Designing a nanobody against a PTS EIIA domain

This site asks a binder to cover greasy side chains while accommodating the charges beside them. The target, a PTS EIIA type-2 domain-containing protein from Bacilli, presents leucine, methionine and phenylalanine among lysines and glutamates, on helices and adjoining loops. All structures and binding effects described here are calculated, and none is measured.

Target: MNNSQLINKSLIELNVHAQTKNEALREVANIAYNAGRLESGESYLNGMLERENTSTTGFGGGVAIPHAKVDGVLEPTISVIKLKQAVEWNAMDDKPVQLLIALAVPKKQEGTVHLKLLAKLSENLMEEDFVDSLQSANTKEEILKTITSIFK

Starting nanobody: QVQLQESGGGLVQPGGSLRLSCAASGRIDEKYFMSWFRQAPGKEREFVATALGGNGFAFYADSVQGRFTVSRDNAKNTVYLQMNSLKPEDTAVYYCAIIRPSSDEDEDDYWGQGTQVTVSS

Folding the sequences together gives this model.
């Protein structure tokens, strides 16, 4: 998978305002849509909301990994959003979430591509240094460098 | 080097339940997912559910949401799939897998031999 196709600076936003999980997911969808990755921001938003209804995407350590397989996602896409304030997510460790690493995958993607992406993210989110690097980052370039470092 | 053995398959009526188990021959790092896939005759193998060892983070295919529950016992190197409200379309061979997020190759994944689940009246 080409790292520059998966994420770029247009898919990263810092200091994003949202008061609720639903507001935060809307910002995720807007960012991916504005970056030219979606035919419909509403389709991606609805997919992520449906996913949240089944179990939390709040991984822990202040991080959530919202994701959806939807029609109208043009290519596998990671978006990263740092919220201005933490938002309740019913995360695995019961802490609110401030960092979102969101994944959009075309619905027709075959095999285990989406699972491989989620596994790679989750493996690294178990590492304190990786999470600390993202949480302490102050620029889009720092975020981009850290995220692309785990994909080859 | 790691062998996976599924068990718990069988014949069940629609609406019934089964619990699948998959034991690994050795210790599995908590950072790895232990996953369930299934393959019905004439269909491609599809993802069902997965569980991370460390914090129990899990996710599911849309078709099984709310009916299946994956869980993991790291001390026993075992993943479980509780299947409730079974439907005829759940009929398949169910495979256990360890998905390794290798940067180089998909070949790092380990697969079991499979266990047959048949949902029929």
């Amino acid at each position: 998978m080409n790292n520059s196709q998966l994420i770029n600076k247009s898919l990263i936003e810092l200091n994003v305002h949202a008061q609720t999980k639903n507001e935060a997911l809307r910002e995720v969808a807007n960012i991916a849509y504005n970056a030219g990755r979606l035919e419909s921001g509403e389709s991606y938003l609805n997919g992520m909301l449906e996913r949240e209804n089944t179990s939390t995407t709040g991984f822990g350590g202040g991080v959530a990994i919202p994701h959806a397989k939807v029609d109208g996602v043009l290519e596998p896409t990671i978006s990263v959003i740092k919220l201005k304030q933490a938002v309740e997510w019913n995360a695995m460790d019961d802490k609110p979430v401030q960092l979102l690493i969101a994944l959009a995958v075309p619905k027709k993607q075959e095999g285990t591509v989406h699972l491989k992406l989620l596994a790679k993210l989750s493996e690294n989110l178990m590492e304190e240094d990786f999470v600390d690097s993202l949480q302490s980052a102050n620029t889009k370039e720092e975020i981009l460098k850290t995220i692309t470092s785990i994909f080859k | 080097q790691v062998q996976l053995q599924e068990s718990g398959g069988g014949l069940v009526q629609p609406g019934g339940s089964l619990r699948l188990s998959c034991a690994a021959s050795g210790r599995i790092d908590e950072k790895y997912f232990m996953s369930w896939f299934r393959q019905a005759p004439g269909k491609e193998r599809e993802f069902v559910a997965t569980a991370l060892g460390g914090n129990g983070f899990a996710f599911y295919a849309d078709s099984v949401q709310g009916r299946f529950t994956v869980s993991r016992d790291n001390a026993k190197n075992t993943v479980y799939l509780q299947m409730n409200s079974l439907k005829p379309e759940d009929t398949a061979v169910y495979y256990c897998a360890i998905i390794r997020p290798s940067s180089d190759e998909d070949e790092d994944d380990y697969w079991g031999q499979g266990t047959q689940v048949t949902v029929s009246s």

Numbering is sequential along each chain and follows no antibody scheme. Substitutions are always in the binder, and each round is compared with the parent, the best design so far.

Round 1 combines K31→N, F57→W and P101→Q. Binder K31 touches target M126 and forms a salt bridge with E127, F57 nestles among target T57, F59, I65 and M92, and P101 lies against target A119, K120 and E123. Predicted binding is reduced. W57 keeps the ring's contacts and adds target T56 and S122, but N31 loses the salt bridge and Q101 retains only K120. These losses may outweigh the gain.

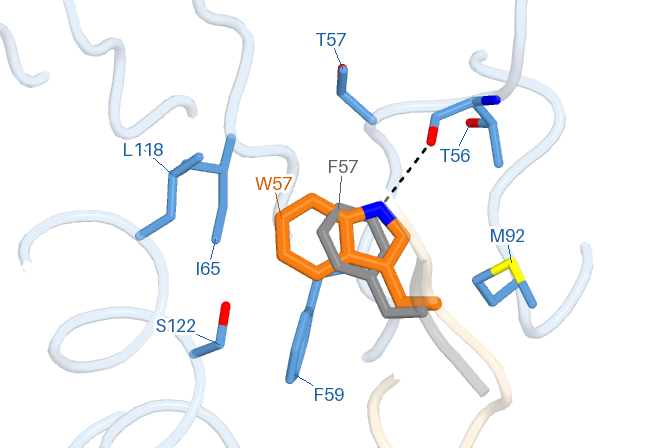
F57→W among target T56, T57, F59, I65, M92 and S122, with the old side chain gray, the new one orange and target residues blue. Each close-up shows one of several predicted models, with close polar atoms joined by dashes; the discussion ignores those that don't recur across predictions.

Round 2 makes L52→N and N55→D in CDR2. Binder L52 rests on target F59 and M126, while N55 hydrogen-bonds to the backbone of target F59. The calculation strongly disfavors the pair and cannot place the binder reliably. Asparagine may suit the greasy patch poorly, and aspartate lacks the amide that could donate a bond to a backbone carbonyl.

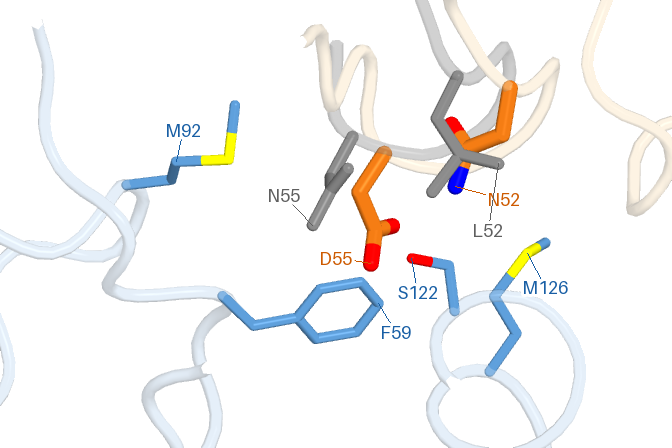
L52→N and N55→D near target F59, M92, S122 and M126.

Round 3 tests F57→S alone, replacing the ring that lies among target T57, F59, I65 and M92. It is expected to reduce affinity sharply. No dependable bound structure emerges, probably because small, polar serine leaves this hydrophobic cluster uncovered.

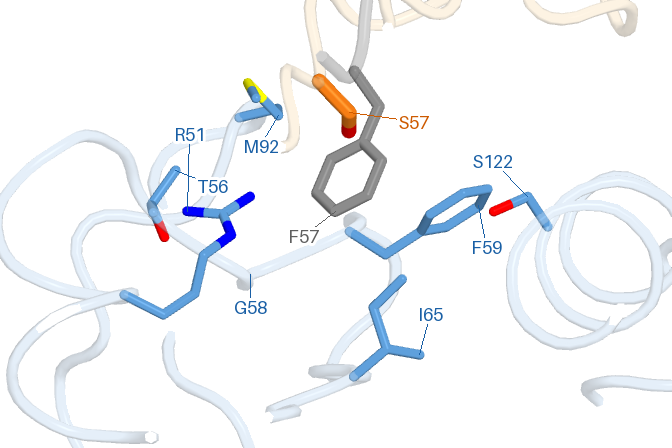
F57→S near target F59, I65 and M92.

Round 4 pairs N55→D, at the hydrogen bond to target F59, with D106→E, at a CDR3 salt bridge to target K116. Predicted binding is greatly reduced, and the binding mode is uncertain. Since glutamate preserves the charge, suspicion falls on D55, shared with round 2, although neither round isolates it.

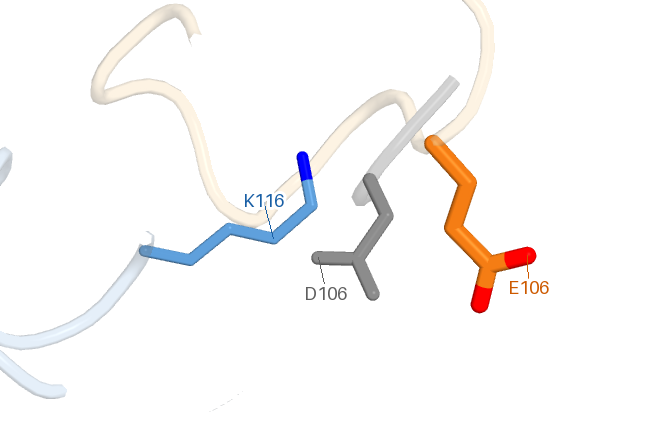
D106→E beside target K116.

Round 5 introduces S103→D at a CDR3 serine that only grazes target K120. Predicted binding is essentially unchanged, so the parent stays. D103 merely brushes target K152, apparently too loosely for the opposite charges to matter.

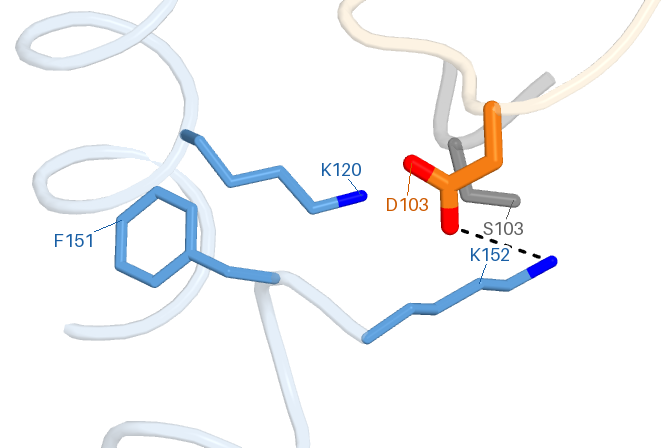
S103→D near target K120, F151 and K152.

In round 6, K31→D replaces the partner of target E127 and M126, and F57→Y adds a hydroxyl to the ring in the hydrophobic cluster. The calculation disfavors this variant. D31 puts a negative charge near E127, and Y57 retains only target F59. Either repulsion or a poorly seated ring could be responsible.

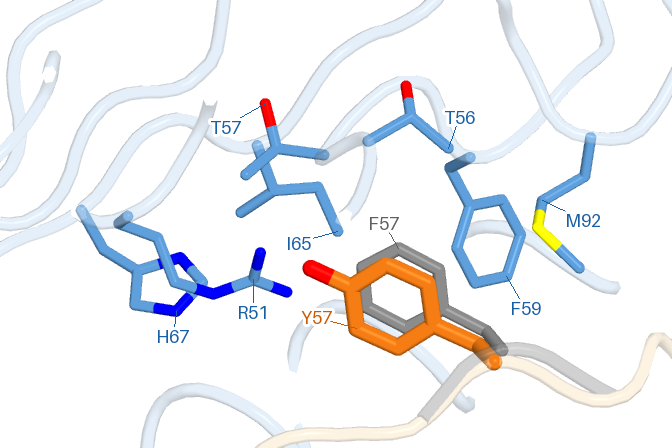
F57→Y near target T57, F59, I65 and M92.

Round 7 makes S102→E, at another serine in slight contact with target K120. Predicted binding stays about level, and the parent is kept. E102 finds no lasting partner. Binder S103 gains a backbone hydrogen bond to target K116 and binder D104 a salt bridge to K120, suggesting that the loop can rearrange at little net cost or benefit.

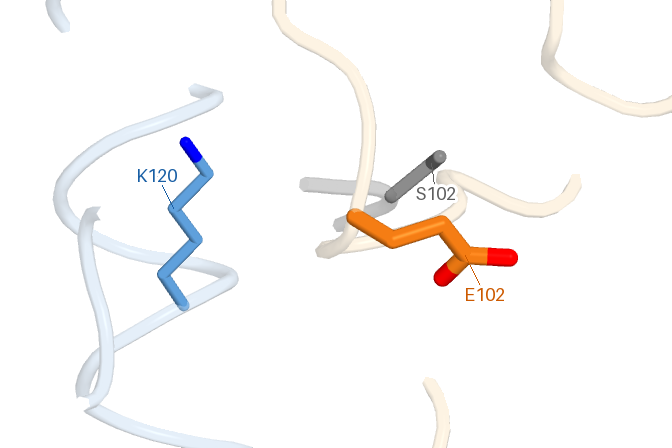
S102→E near target K120.

Round 8 brings together F33→Q, N55→F and F59→N. Binder F33 covers target A119 and S122, N55 bonds to the target backbone, and the binder's F59 covers target L115 and L118. A large drop in affinity is expected, and the complex cannot be modelled with confidence. Removing both rings and the amide plausibly strips away packing and hydrogen bonding together, with each share unknown.

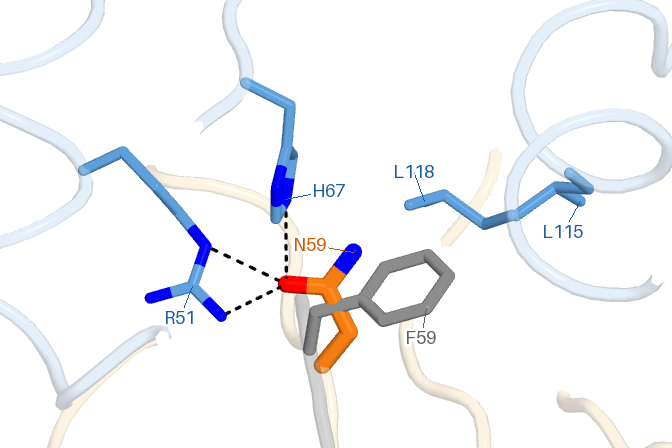
Binder F59→N near target R51, H67, L115 and L118.

Round 9 tries P101→G and S102→K, where the proline lies against target A119, K120 and E123 and the serine skims K120. Predicted binding is about the same, and neither is retained. G101 makes backbone hydrogen bonds to target K120 and E123, K102 touches them only lightly, and binder Y32 settles against E123. These contacts may offset the lost proline packing.

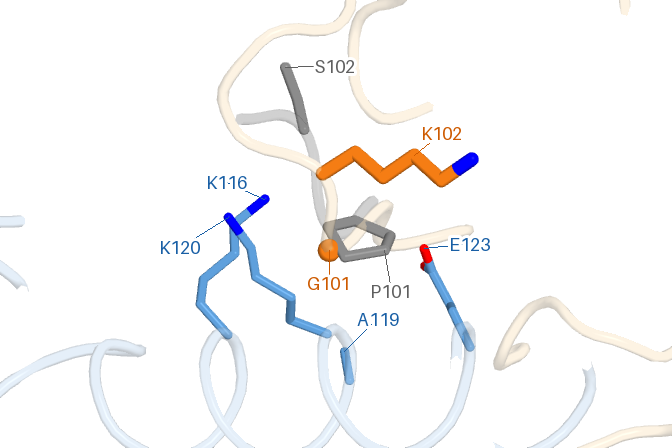
P101→G and S102→K near target K116, A119, K120 and E123.

Round 10 combines Y32→D, at a CDR1 tyrosine just reaching target E123, with P101→S at the same proline. Predicted binding is improved, and this becomes the parent. D32 has no persistent contact, and S101 only grazes target E123. Elsewhere, binder L52, N55 and F59 gain packing with target S122, F59 and A119 respectively, while binder F37 leaves target T112 and L115 and binder D109 loses its salt bridge to K116. The benefit may come from this reseating, but it cannot be assigned to either substitution.

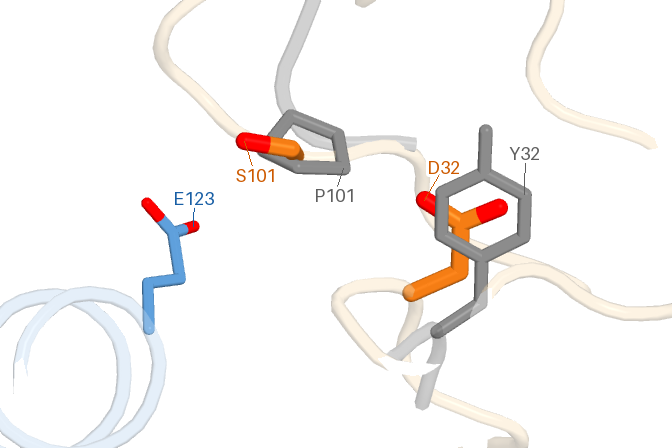
Y32→D and P101→S near target E123, with the old binder overlaid on the new pose.

Round 11 makes S101→L alone, at the serine now grazing target E123. The calculation favors it, and it is carried forward. L101 lightly touches target K116, A119 and E123. Binder S102 trades hydrogen bonds to target K120 and E123 for packing against A119 and K120, and binder D104 gains a salt bridge to K116. Leucine may help mainly by changing how CDR3 sits on the helix.

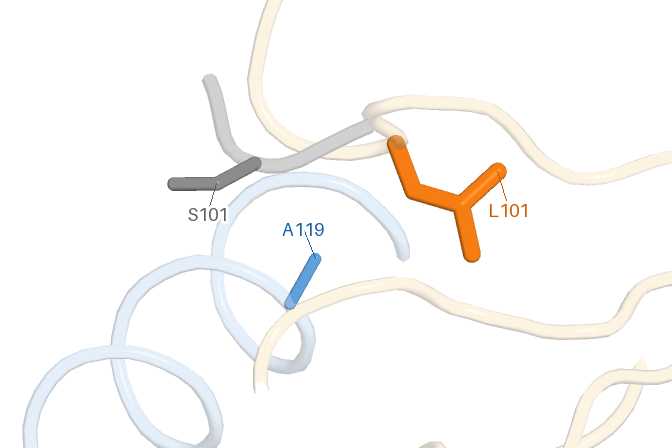
S101→L near target A119, with the old binder overlaid on the new pose.

Round 12 pairs E30→R, at a CDR1 residue resting on target M126, with E105→D, at a position with no regular target contact. Predicted binding is effectively unchanged, leaving the parent in place. R30 keeps the M126 contact and adds a hydrogen bond to its backbone, perhaps too exposed to count for much. D105 remains unengaged.

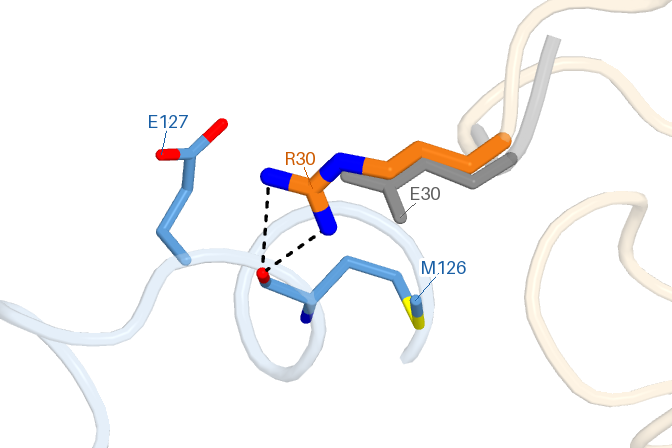
E30→R beside target M126 and E127.

Round 13 again makes E30→R beside target M126, now with G53→V and R100→N, at positions with no stable target contact in this parent. The set is expected to enhance affinity and becomes the parent. R30 rests on M126, V53 and N100 stay unengaged, and binder L52 loses target S122. The contacts do not explain the gain; altered loop shape is one possibility.

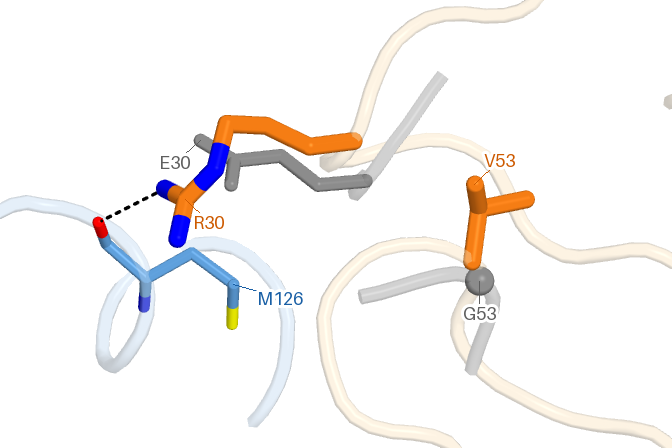
E30→R and G53→V, shown with target M126.

Round 14 tests L52→F, enlarging the side chain that rests on target F59 and M126. Predicted binding is reduced. The ring keeps both contacts and reaches target S122 and E123, but binder K31 loses its contact with M126. The added bulk may crowd that neighbor out, so a wider footprint need not mean a better fit.

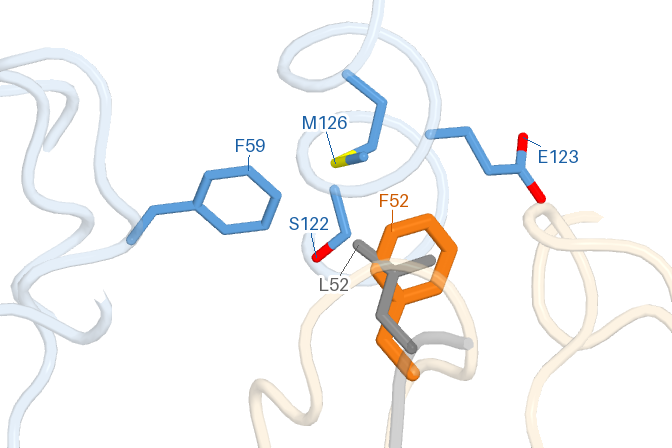
L52→F among target F59, S122, E123 and M126.

Round 15 combines N55→F with S102→E. Binder N55 bonds to the backbone of target F59, and S102 now lies against target A119 and K120 and hydrogen-bonds to E123. The pair is heavily disfavored by the calculation, which yields no trustworthy pose. Phenylalanine cannot supply the amide's hydrogen bond. Glutamate at 102, neutral in round 7, could also be repelled by E123 in the present arrangement.

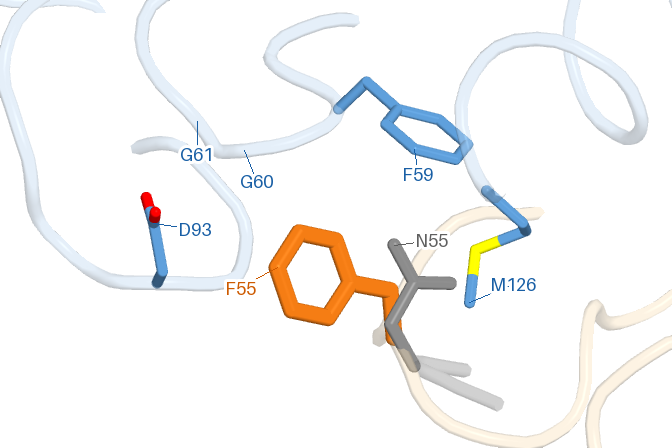
N55→F near target F59, G60, G61, D93 and M126, with the variant overlaid on the parent's pose.

Round 16 makes R30→Q, L52→V and L101→R. Binder R30 touches target M126, L52 spans target F59 and M126, and L101 by now rests on target L115. Predicted binding falls steeply. Q30 hardly reaches M126, V52 loses target F59, and R101 lies against E123 instead of L115. Binder S102 gains a backbone hydrogen bond to E123 but loses its packing, and the salt bridge from binder D104 to target K116 disappears. Thinner hydrophobic coverage and a displaced CDR3 probably both contribute.

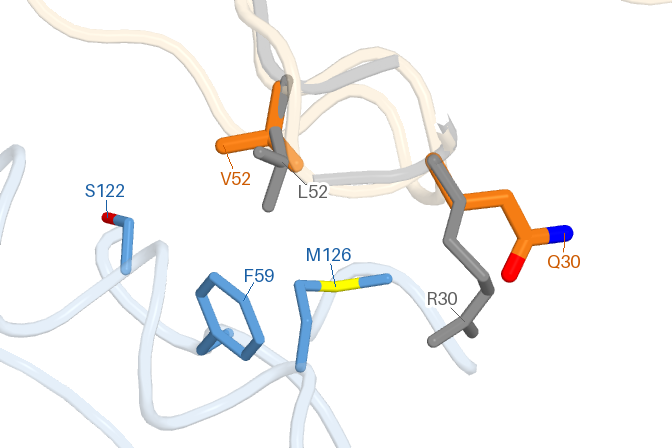
R30→Q and L52→V near target F59, S122 and M126.

The best design overall comes from round 13 and differs from the start by E30→R, Y32→D, G53→V, R100→N and P101→L. Its predicted binding is greatly improved, and its interface is modelled with confidence.

Final nanobody: QVQLQESGGGLVQPGGSLRLSCAASGRIDRKDFMSWFRQAPGKEREFVATALVGNGFAFYADSVQGRFTVSRDNAKNTVYLQMNSLKPEDTAVYYCAIINLSSDEDEDDYWGQGTQVTVSS

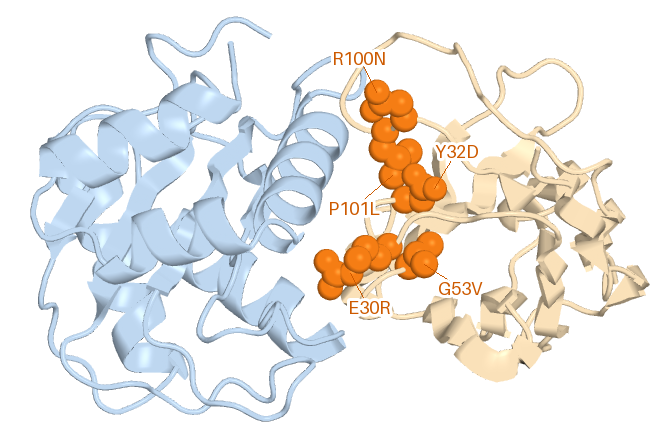
The final complex, with the target pale blue, the binder pale orange and the side chains that differ from the start as orange spheres.

For this target, the predictions favor a hydrophobic center built largely from CDR2. Binder F57 covers the cluster of target F59, I65 and M92, and leucine at 52 spans target F59 and M126, with the amide of binder N55 bonding to the nearby backbone. Binder F33, F47, F59 and L101 cover the helix around target L115, L118 and A119. At the edges, the favored design pairs binder K31, D62 and D104 with target E127, K69 and K116 respectively, and binder S102 hydrogen-bonds to target E123.

The predictions argue most directly against serine at binder position 57 and phenylalanine at 52. With less certainty, since these come in combinations, they discourage replacing N55, shrinking L52, removing the positive charge at 31 or making binder F33 and F59 polar. Extra charges on loosely engaged CDR3 positions bring no computed benefit, whereas leucine at 101 does.